Design review of a minibinder against ribosomal protein uL22

The binder covered a helical face of uL22, a large ribosomal subunit protein from an unclassified Spirochaetota bacterium, along with an adjoining loop. The surface was a hydrophobic patch bordered by lysines, an aspartate and a serine.

Target sequence: MEAKAIGKYFRISAMKLRKVINLIREMSVSDALAILKVMPNKGARIAFKVIHSARANFKDVNREVSADGLVIKSICADEAPVLKRFLPRARGRADMMRKQNAHLTVVVALPAPEEKK

Starting binder, 73 residues: QSFTPDERRKAWIVVTARRMLAAMAAEAAEEGEEDEDDNYDPDAVLEKPVILENGVEFPPAEVKELTRRYEAQ

The predicted pose of the binder on its target:
């Protein structure tokens, strides 16, 4: 049993977002949400939003199953496409501020039971 | 020096968050890049109330004191 959420075009670089998600990758969903909720950085707010949505999606589909045991099965940040159609090779001070975007994909699942033969 | 389960959960959350923030700040400083729109200050965690999953709220003054006690043991 698993659920997924995707957030697209967050105004943060994928590298900066990865700094956050690499630290929470192996946490339970409950632990990750609690920690991210108190962190002041933008990457934490973004990760919280998407992880929270993945848990909500799980609860919507699996209403009779507790979400308390959910763990982060997969969490990945990808670079969003850079729009290039509006910026010819104009150079100057006004063109120095560029904002990168990222997509964040979260998959949450209940931990698999220990496999026995 | 006993902690209730809620106090232990709160302390763990705060200590872990501050440790993660310190690691990210050190990495950013080592690379010589800092995000002008971002905040990696571990002390900022202490200025917010903490609301546990069960709805129990710790105001900032209690957050600071419990965190100090947790780290001291």
């Amino acid at each position: 049993m698993e659920a997924k959420a995707i957030g697209k075009y967050f105004r943060i670089s994928a590298m900066k977002l990865r700094k956050v998600i690499n630290l929470i990758r192996e946490m339970s969903v409950s632990d990750a949400l609690a920690i991210l909720k108190v962190m002041p950085n933008k990457g934490a707010r973004i990760a919280f939003k998407v992880i929270h949505s993945a848990r909500a999606n799980f609860k919507d589909v699996n209403r009779e199953v507790s979400a308390d045991g959910l763990v982060i099965k997969s969490i990945c940040a990808d670079e969003a496409p850079v729009l290039k159609r509006f910026l010819p090779r104009a150079r100057g001070r006004a063109d120095m501020m560029r904002k990168q975007n990222a997509h964040l994909t979260v998959v949450v699942a209940l931990p698999a039971p220990e496999e026995k033969k | 020096q006993s902690f209730t389960p809620d106090e232990r959960r709160k302390a763990w959350i705060v200590v872990t968050a501050r440790r993660m923030l310190a690691a990210m700040a050190a990495e950013a400083a080592e690379e010589g890049e800092e995000d002008e729109d971002d905040n990696y200050d571990p002390d900022a965690v202490l200025e917010k109330p903490v609301i546990l999953e069960n709805g129990v709220e710790f105001p900032p003054a209690e957050v600071k004191e419990l965190t100090r006690r947790y780290e001291a043991q």

All structures and outcomes here were computed from models of the interface, and none was measured. Each trial edited the best binder so far, called the parent.

Trial 1. The predicted effect of L21V, D35E and Y40D on binding was detrimental. In the binder's first helix, Val21 still met target Met39 and Pro40. In the following loop, Glu35 touched target Lys16 without the former salt bridge, and Asp40 gave up the tyrosine's packing on target Asn41. Either loss could have contributed.

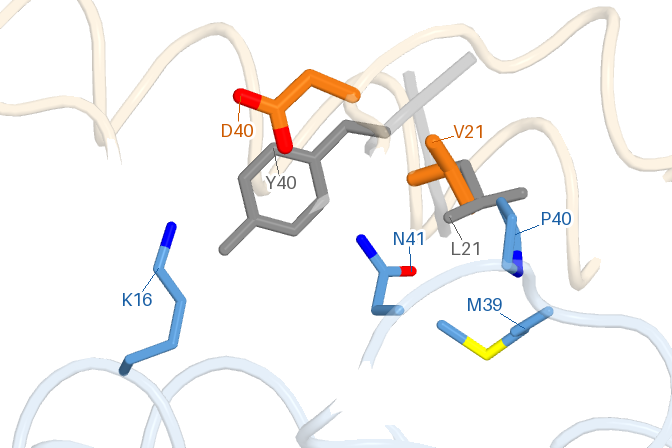
L21V and Y40D near target Lys16, Met39, Pro40 and Asn41, with old side chains gray, new ones orange and target residues blue. In every panel, a dashed line is a polar contact in that particular model; some don't hold up in repeat predictions, and the text doesn't count them.

Trial 2. Judged against the parent, R9L, I13K and I51V conferred greatly diminished predicted binding. The variant could not be placed reliably. Binder Arg9 had bonded to target Ser30 and Asp31, Ile13 had rested on target Ala34, Ile35 and Val38, and strand residue Ile51 had only grazed target Lys37. Removing a salt bridge while putting charge on a hydrophobic patch was plausibly costly.

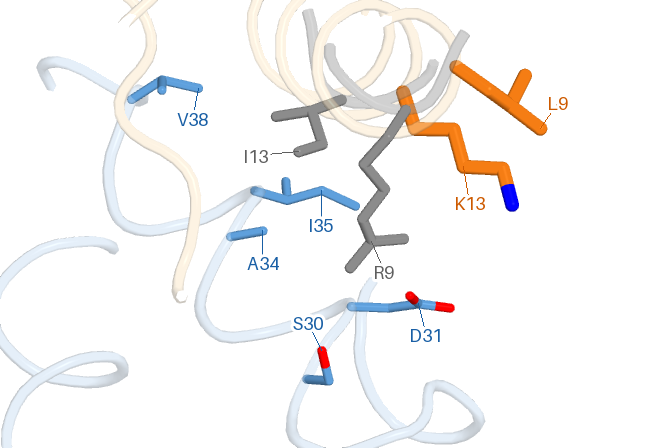
I13K and R9L, laid onto the parent's pose, near target Ser30, Asp31, Ala34, Ile35 and Val38.

Trial 3. R9V with N39K made the modelled interaction much weaker, leaving no dependable binding position. Valine could not reproduce binder Arg9's salt bridge to target Asp31, and loop residue Asn39 had lain against target Pro40. Both variants lacking Arg9 fared badly, which suggested a role for its charge, though neither isolated it.

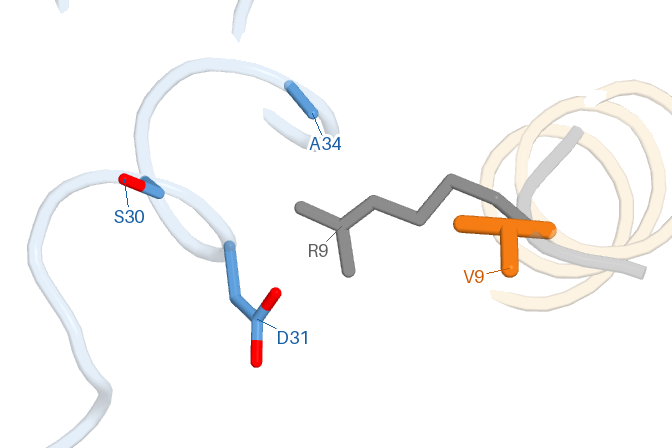
R9V beside target Ser30, Asp31 and Ala34.

Trial 4. Under M20T, L21Q and M24I, predicted affinity moved downward. Binder Met20 had reached target Leu23, Ile24, Ile35 and Met39, whereas threonine lost both isoleucines. Binder Met24 had spanned target Lys19, Val20 and Leu23, whereas isoleucine kept only Val20. Binder Gln21 added a hydrogen bond to target Asn41, apparently too little to offset the shorter reach of its branched neighbors.

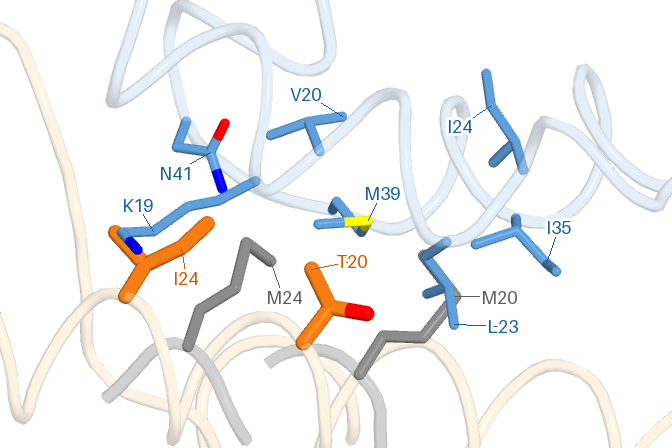
M20T and M24I among target Lys19, Val20, Leu23, Ile24, Ile35, Met39 and Asn41.

Trial 5. The computed effect of I13M, D35W and Y40E was severely detrimental. The edits disturbed binder Ile13's hydrophobic seat, Asp35's salt bridge to target Lys16 and Tyr40's contact with target Asn41. With no trustworthy model of the complex, their shares could not be separated.

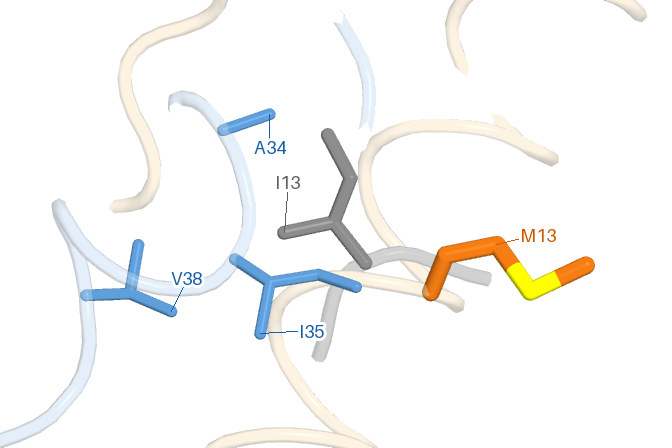
I13M, laid onto the parent's pose, near target Ala34, Ile35 and Val38.

Trial 6. D38S and T67A conferred essentially no change in predicted binding, and the parent was kept. Binder loop residue Asp38 had brushed target Lys16 and Lys42, and serine brushed only Lys16. Position 67, in the binder's third helix, had no lasting target contact in either form, so little seemed at stake.

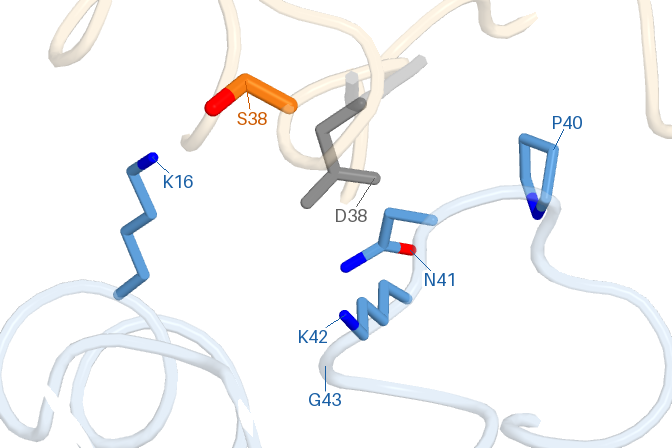
D38S near target Lys16, Pro40, Asn41, Lys42 and Gly43.

Trial 7. Relative to the parent, W12Y, I13L and M20I made the predicted interaction far weaker, and its geometry was uncertain. Binder Trp12 had covered target Asp31 and Ile35, and Ile13 and Met20 had also met that isoleucine. All three edits preserved hydrophobic character, so side-chain shape probably mattered here too.

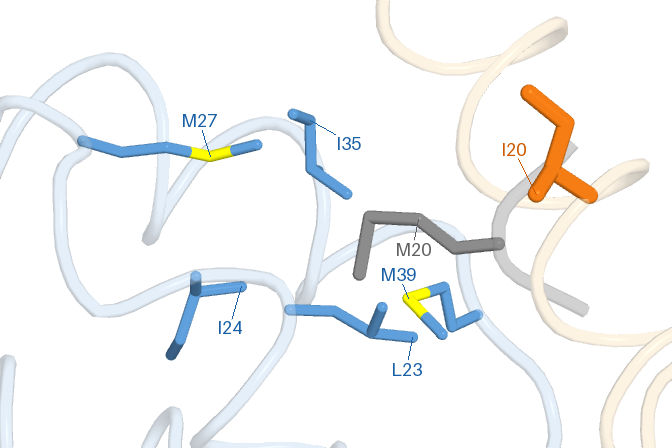
M20I, laid onto the parent's pose, near target Leu23, Ile24, Met27, Ile35 and Met39.

Trial 8. Under K10L and T67A, predicted affinity moved sharply upward, and this variant became the parent. Neither binder position steadily touched the target before or after, so their contacts did not explain the gain. T67A had appeared in the neutral trial 6, which pointed toward K10L without proving it. Leucine may have steadied the first helix, or removed unfavorable charge near a lysine-rich target.

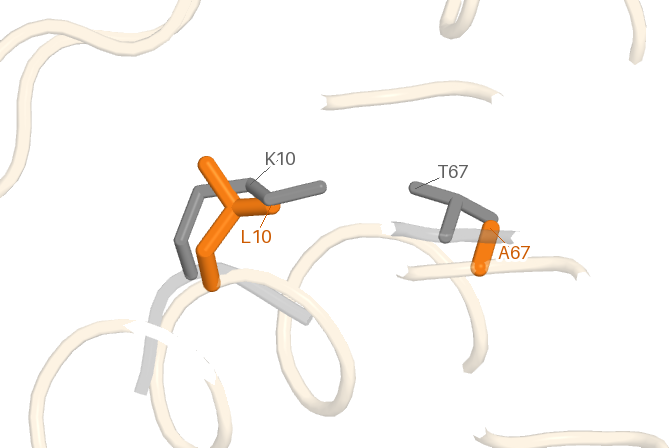
K10L and T67A, with no target residue close enough to be drawn.

Trial 9. The effect of L21R, D38H and D41E on modelled binding was strongly detrimental. Binder Arg21 hydrogen-bonded to target Asn41 but lost leucine's contact with target Met39. In the new parent, binder Asp38 had hydrogen-bonded to the backbone of target Lys42, and histidine did not. Binder Glu41 lost a faint contact with target Pro40. As in trial 4, a new bond to Asn41 did not rescue the variant.

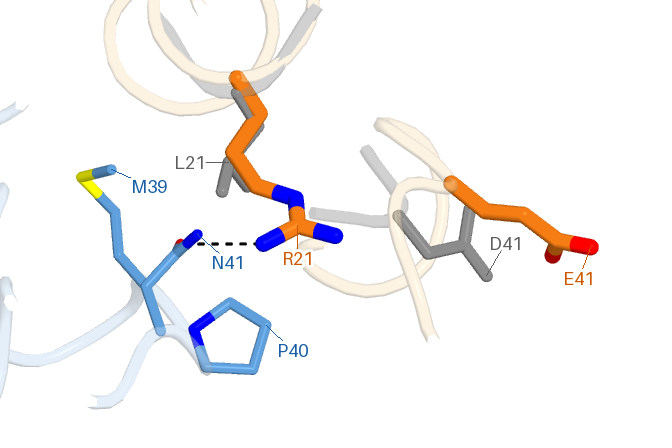
L21R and D41E near target Met39, Pro40 and Asn41.

Trial 10. Against the parent, A17I and V45D conferred much poorer predicted binding. Binder Ile17 pressed on target Ile35, Val38 and Met39, which alanine had only skimmed. In the second helix, Asp45 met target Pro40 in place of Val38, and binder Ile13 also lost Val38. Crowding at position 17, or a carboxylate beside a nonpolar surface, could have been responsible.

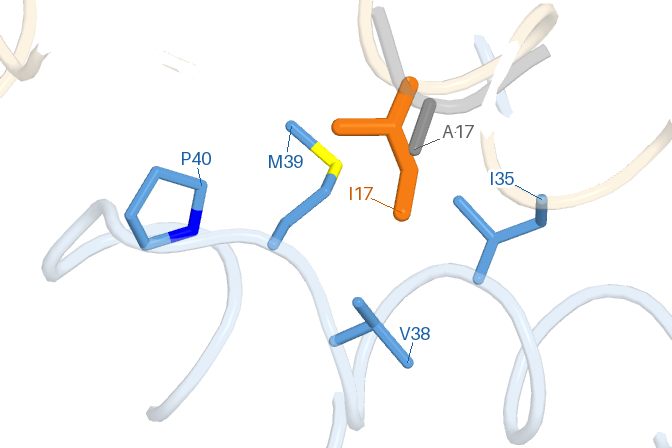
A17I against target Ile35, Val38, Met39 and Pro40.

Trial 11. L21A, N39H and E53D made the computed interaction weaker. Binder Ala21 kept target Pro40 but lost Met39, and binder His39 left Pro40. Loop residue Asp53, one carbon shorter than glutamate, no longer hydrogen-bonded to target Ser30. Lost reach was a plausible explanation at positions 21 and 53.

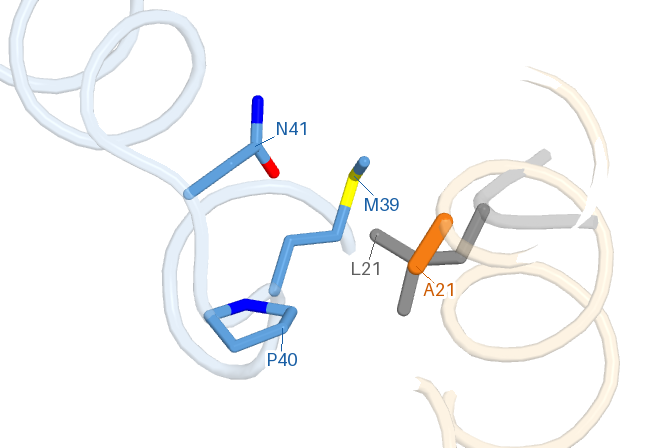
L21A near target Met39, Pro40 and Asn41.

Trial 12. Under I13W, E27A and E34Y, expected affinity fell steeply. Binder Trp13 gained a hydrogen bond to target Asp31 and packed on Ala34 and Ile35, but left Val38. Binder Met20 also lost target Ile35, and Glu53 its bond to target Ser30, suggesting that the bulky ring shifted the fit. The two replaced glutamates had made only marginal contact with target Lys19 and Lys16.

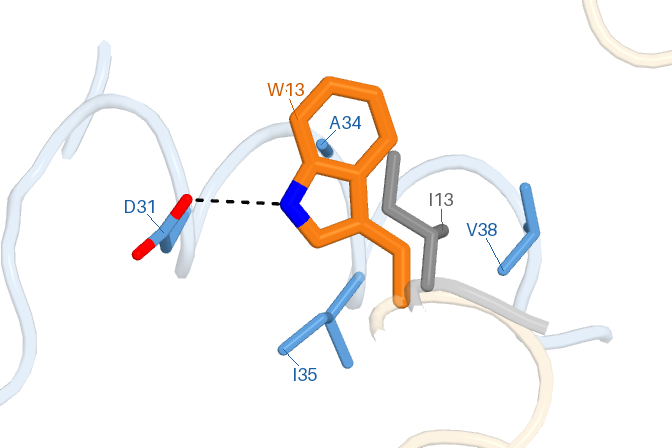
I13W beside target Asp31, Ala34, Ile35 and Val38.

Trial 13. The predicted effect of A23V, E31Q and D38E was favorable, and all three were carried forward. Binder Val23, in the first helix, reached target Leu23, which alanine had not. Binder Gln31 traded a salt bridge to target Lys19 for a hydrogen bond and stopped packing on target Met15. Binder Glu38 exchanged its backbone bond to target Lys42 for several light contacts. The added hydrophobic packing was a plausible source of the gain, but was not tested alone.

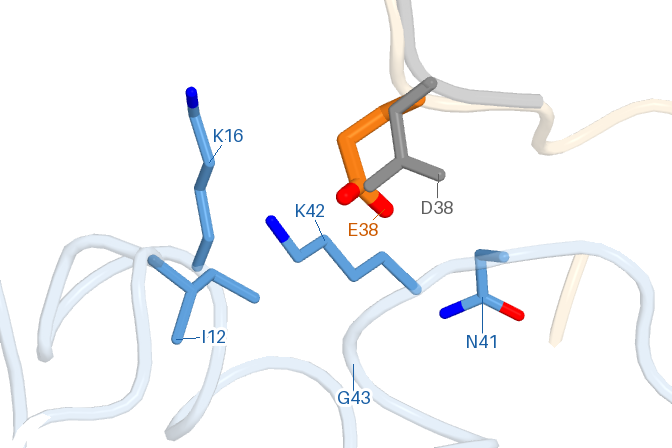
D38E near target Ile12, Lys16, Asn41, Lys42 and Gly43.

Trial 14. Judged against this new parent, V23K, D35F and Y40A conferred diminished predicted binding. Binder Lys23 still touched target Leu23, but Phe35 lost the salt bridge to target Lys16, and Ala40 hardly reached target Asn41. Binder Asn39 and Ala44 also came off target Pro40, suggesting a loosened loop.

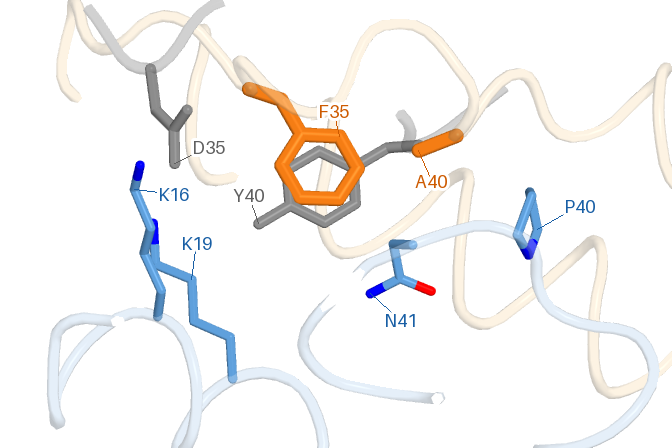
Y40A and D35F near target Lys16, Lys19, Pro40 and Asn41.

Trial 15. M24E with Y40I made the modelled interaction much weaker. Binder Glu24 hydrogen-bonded to target Asn41, abandoning methionine's packing on target Lys19, Val20 and Leu23. Binder Ile40 still touched Asn41 and added target Pro40, but Val23 lost target Leu23 and Glu33 lost a salt bridge to target Lys19. A charge at position 24 probably suited this hydrophobic site poorly.

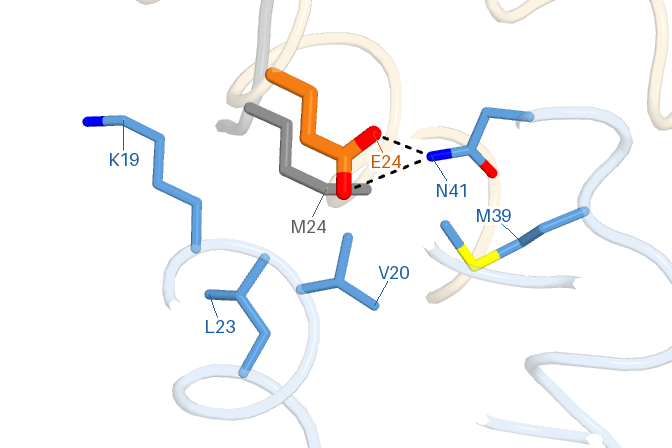
M24E near target Lys19, Val20, Leu23, Met39 and Asn41.

Trial 16. Under A17M and A44I, predicted affinity dropped substantially. Binder Met17 packed on target Val38 and Met39, and Ile44 stayed on target Pro40, but binder Val45 and Val50 both lost Val38. As in trial 10, enlarging Ala17 coincided with other residues leaving Val38, consistent with crowding.

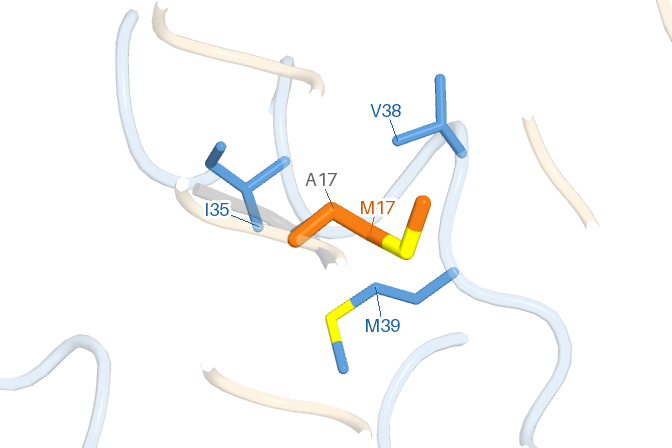
A17M against target Ile35, Val38 and Met39.

The best design came from trial 13 and carried K10L, A23V, E31Q, D38E and T67A. Its predicted binding was far better than the starting binder's, and its interface was modelled with confidence.

Final binder: QSFTPDERRLAWIVVTARRMLAVMAAEAAEQGEEDEDENYDPDAVLEKPVILENGVEFPPAEVKELARRYEAQ

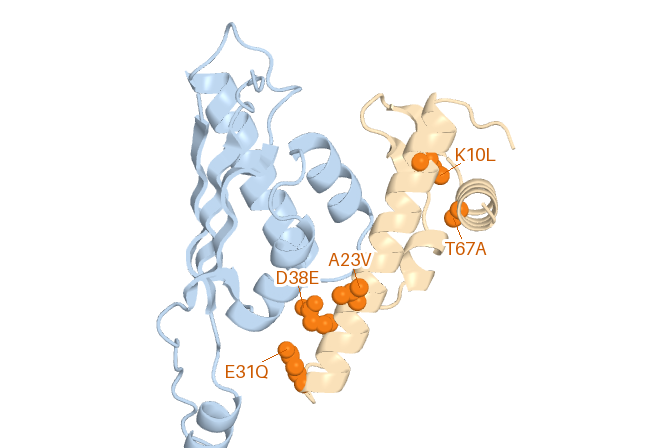
The final complex, with the target pale blue, the binder pale orange and side chains that differ from the start as orange spheres.

The predictions favored a closely fitted hydrophobic helix, although grouped edits left individual contributions uncertain. Binder Trp12, Ile13 and Thr16 covered the region of target Ala34, Ile35 and Val38. Long, flexible Met20 and Met24, joined by Leu21 and Val23, covered the stretch from target Val20 and Leu23 to Met39 and Pro40. Binder Val45 and Val50 supplied compact nonpolar contacts to target Val38.

At the rim, the models favored binder Arg9 opposite target Asp31, Glu53 opposite Ser30, Asp35 opposite Lys16, Gln31 and Glu33 opposite Lys19, and Tyr40 against Asn41. Leu10 with Ala67 was worth keeping despite the lack of direct contact. The predictions disfavored variants that enlarged binder Ala17, reshaped Ile13, shortened the methionines, put charge on the hydrophobic patch, or traded packing for a hydrogen bond to target Asn41.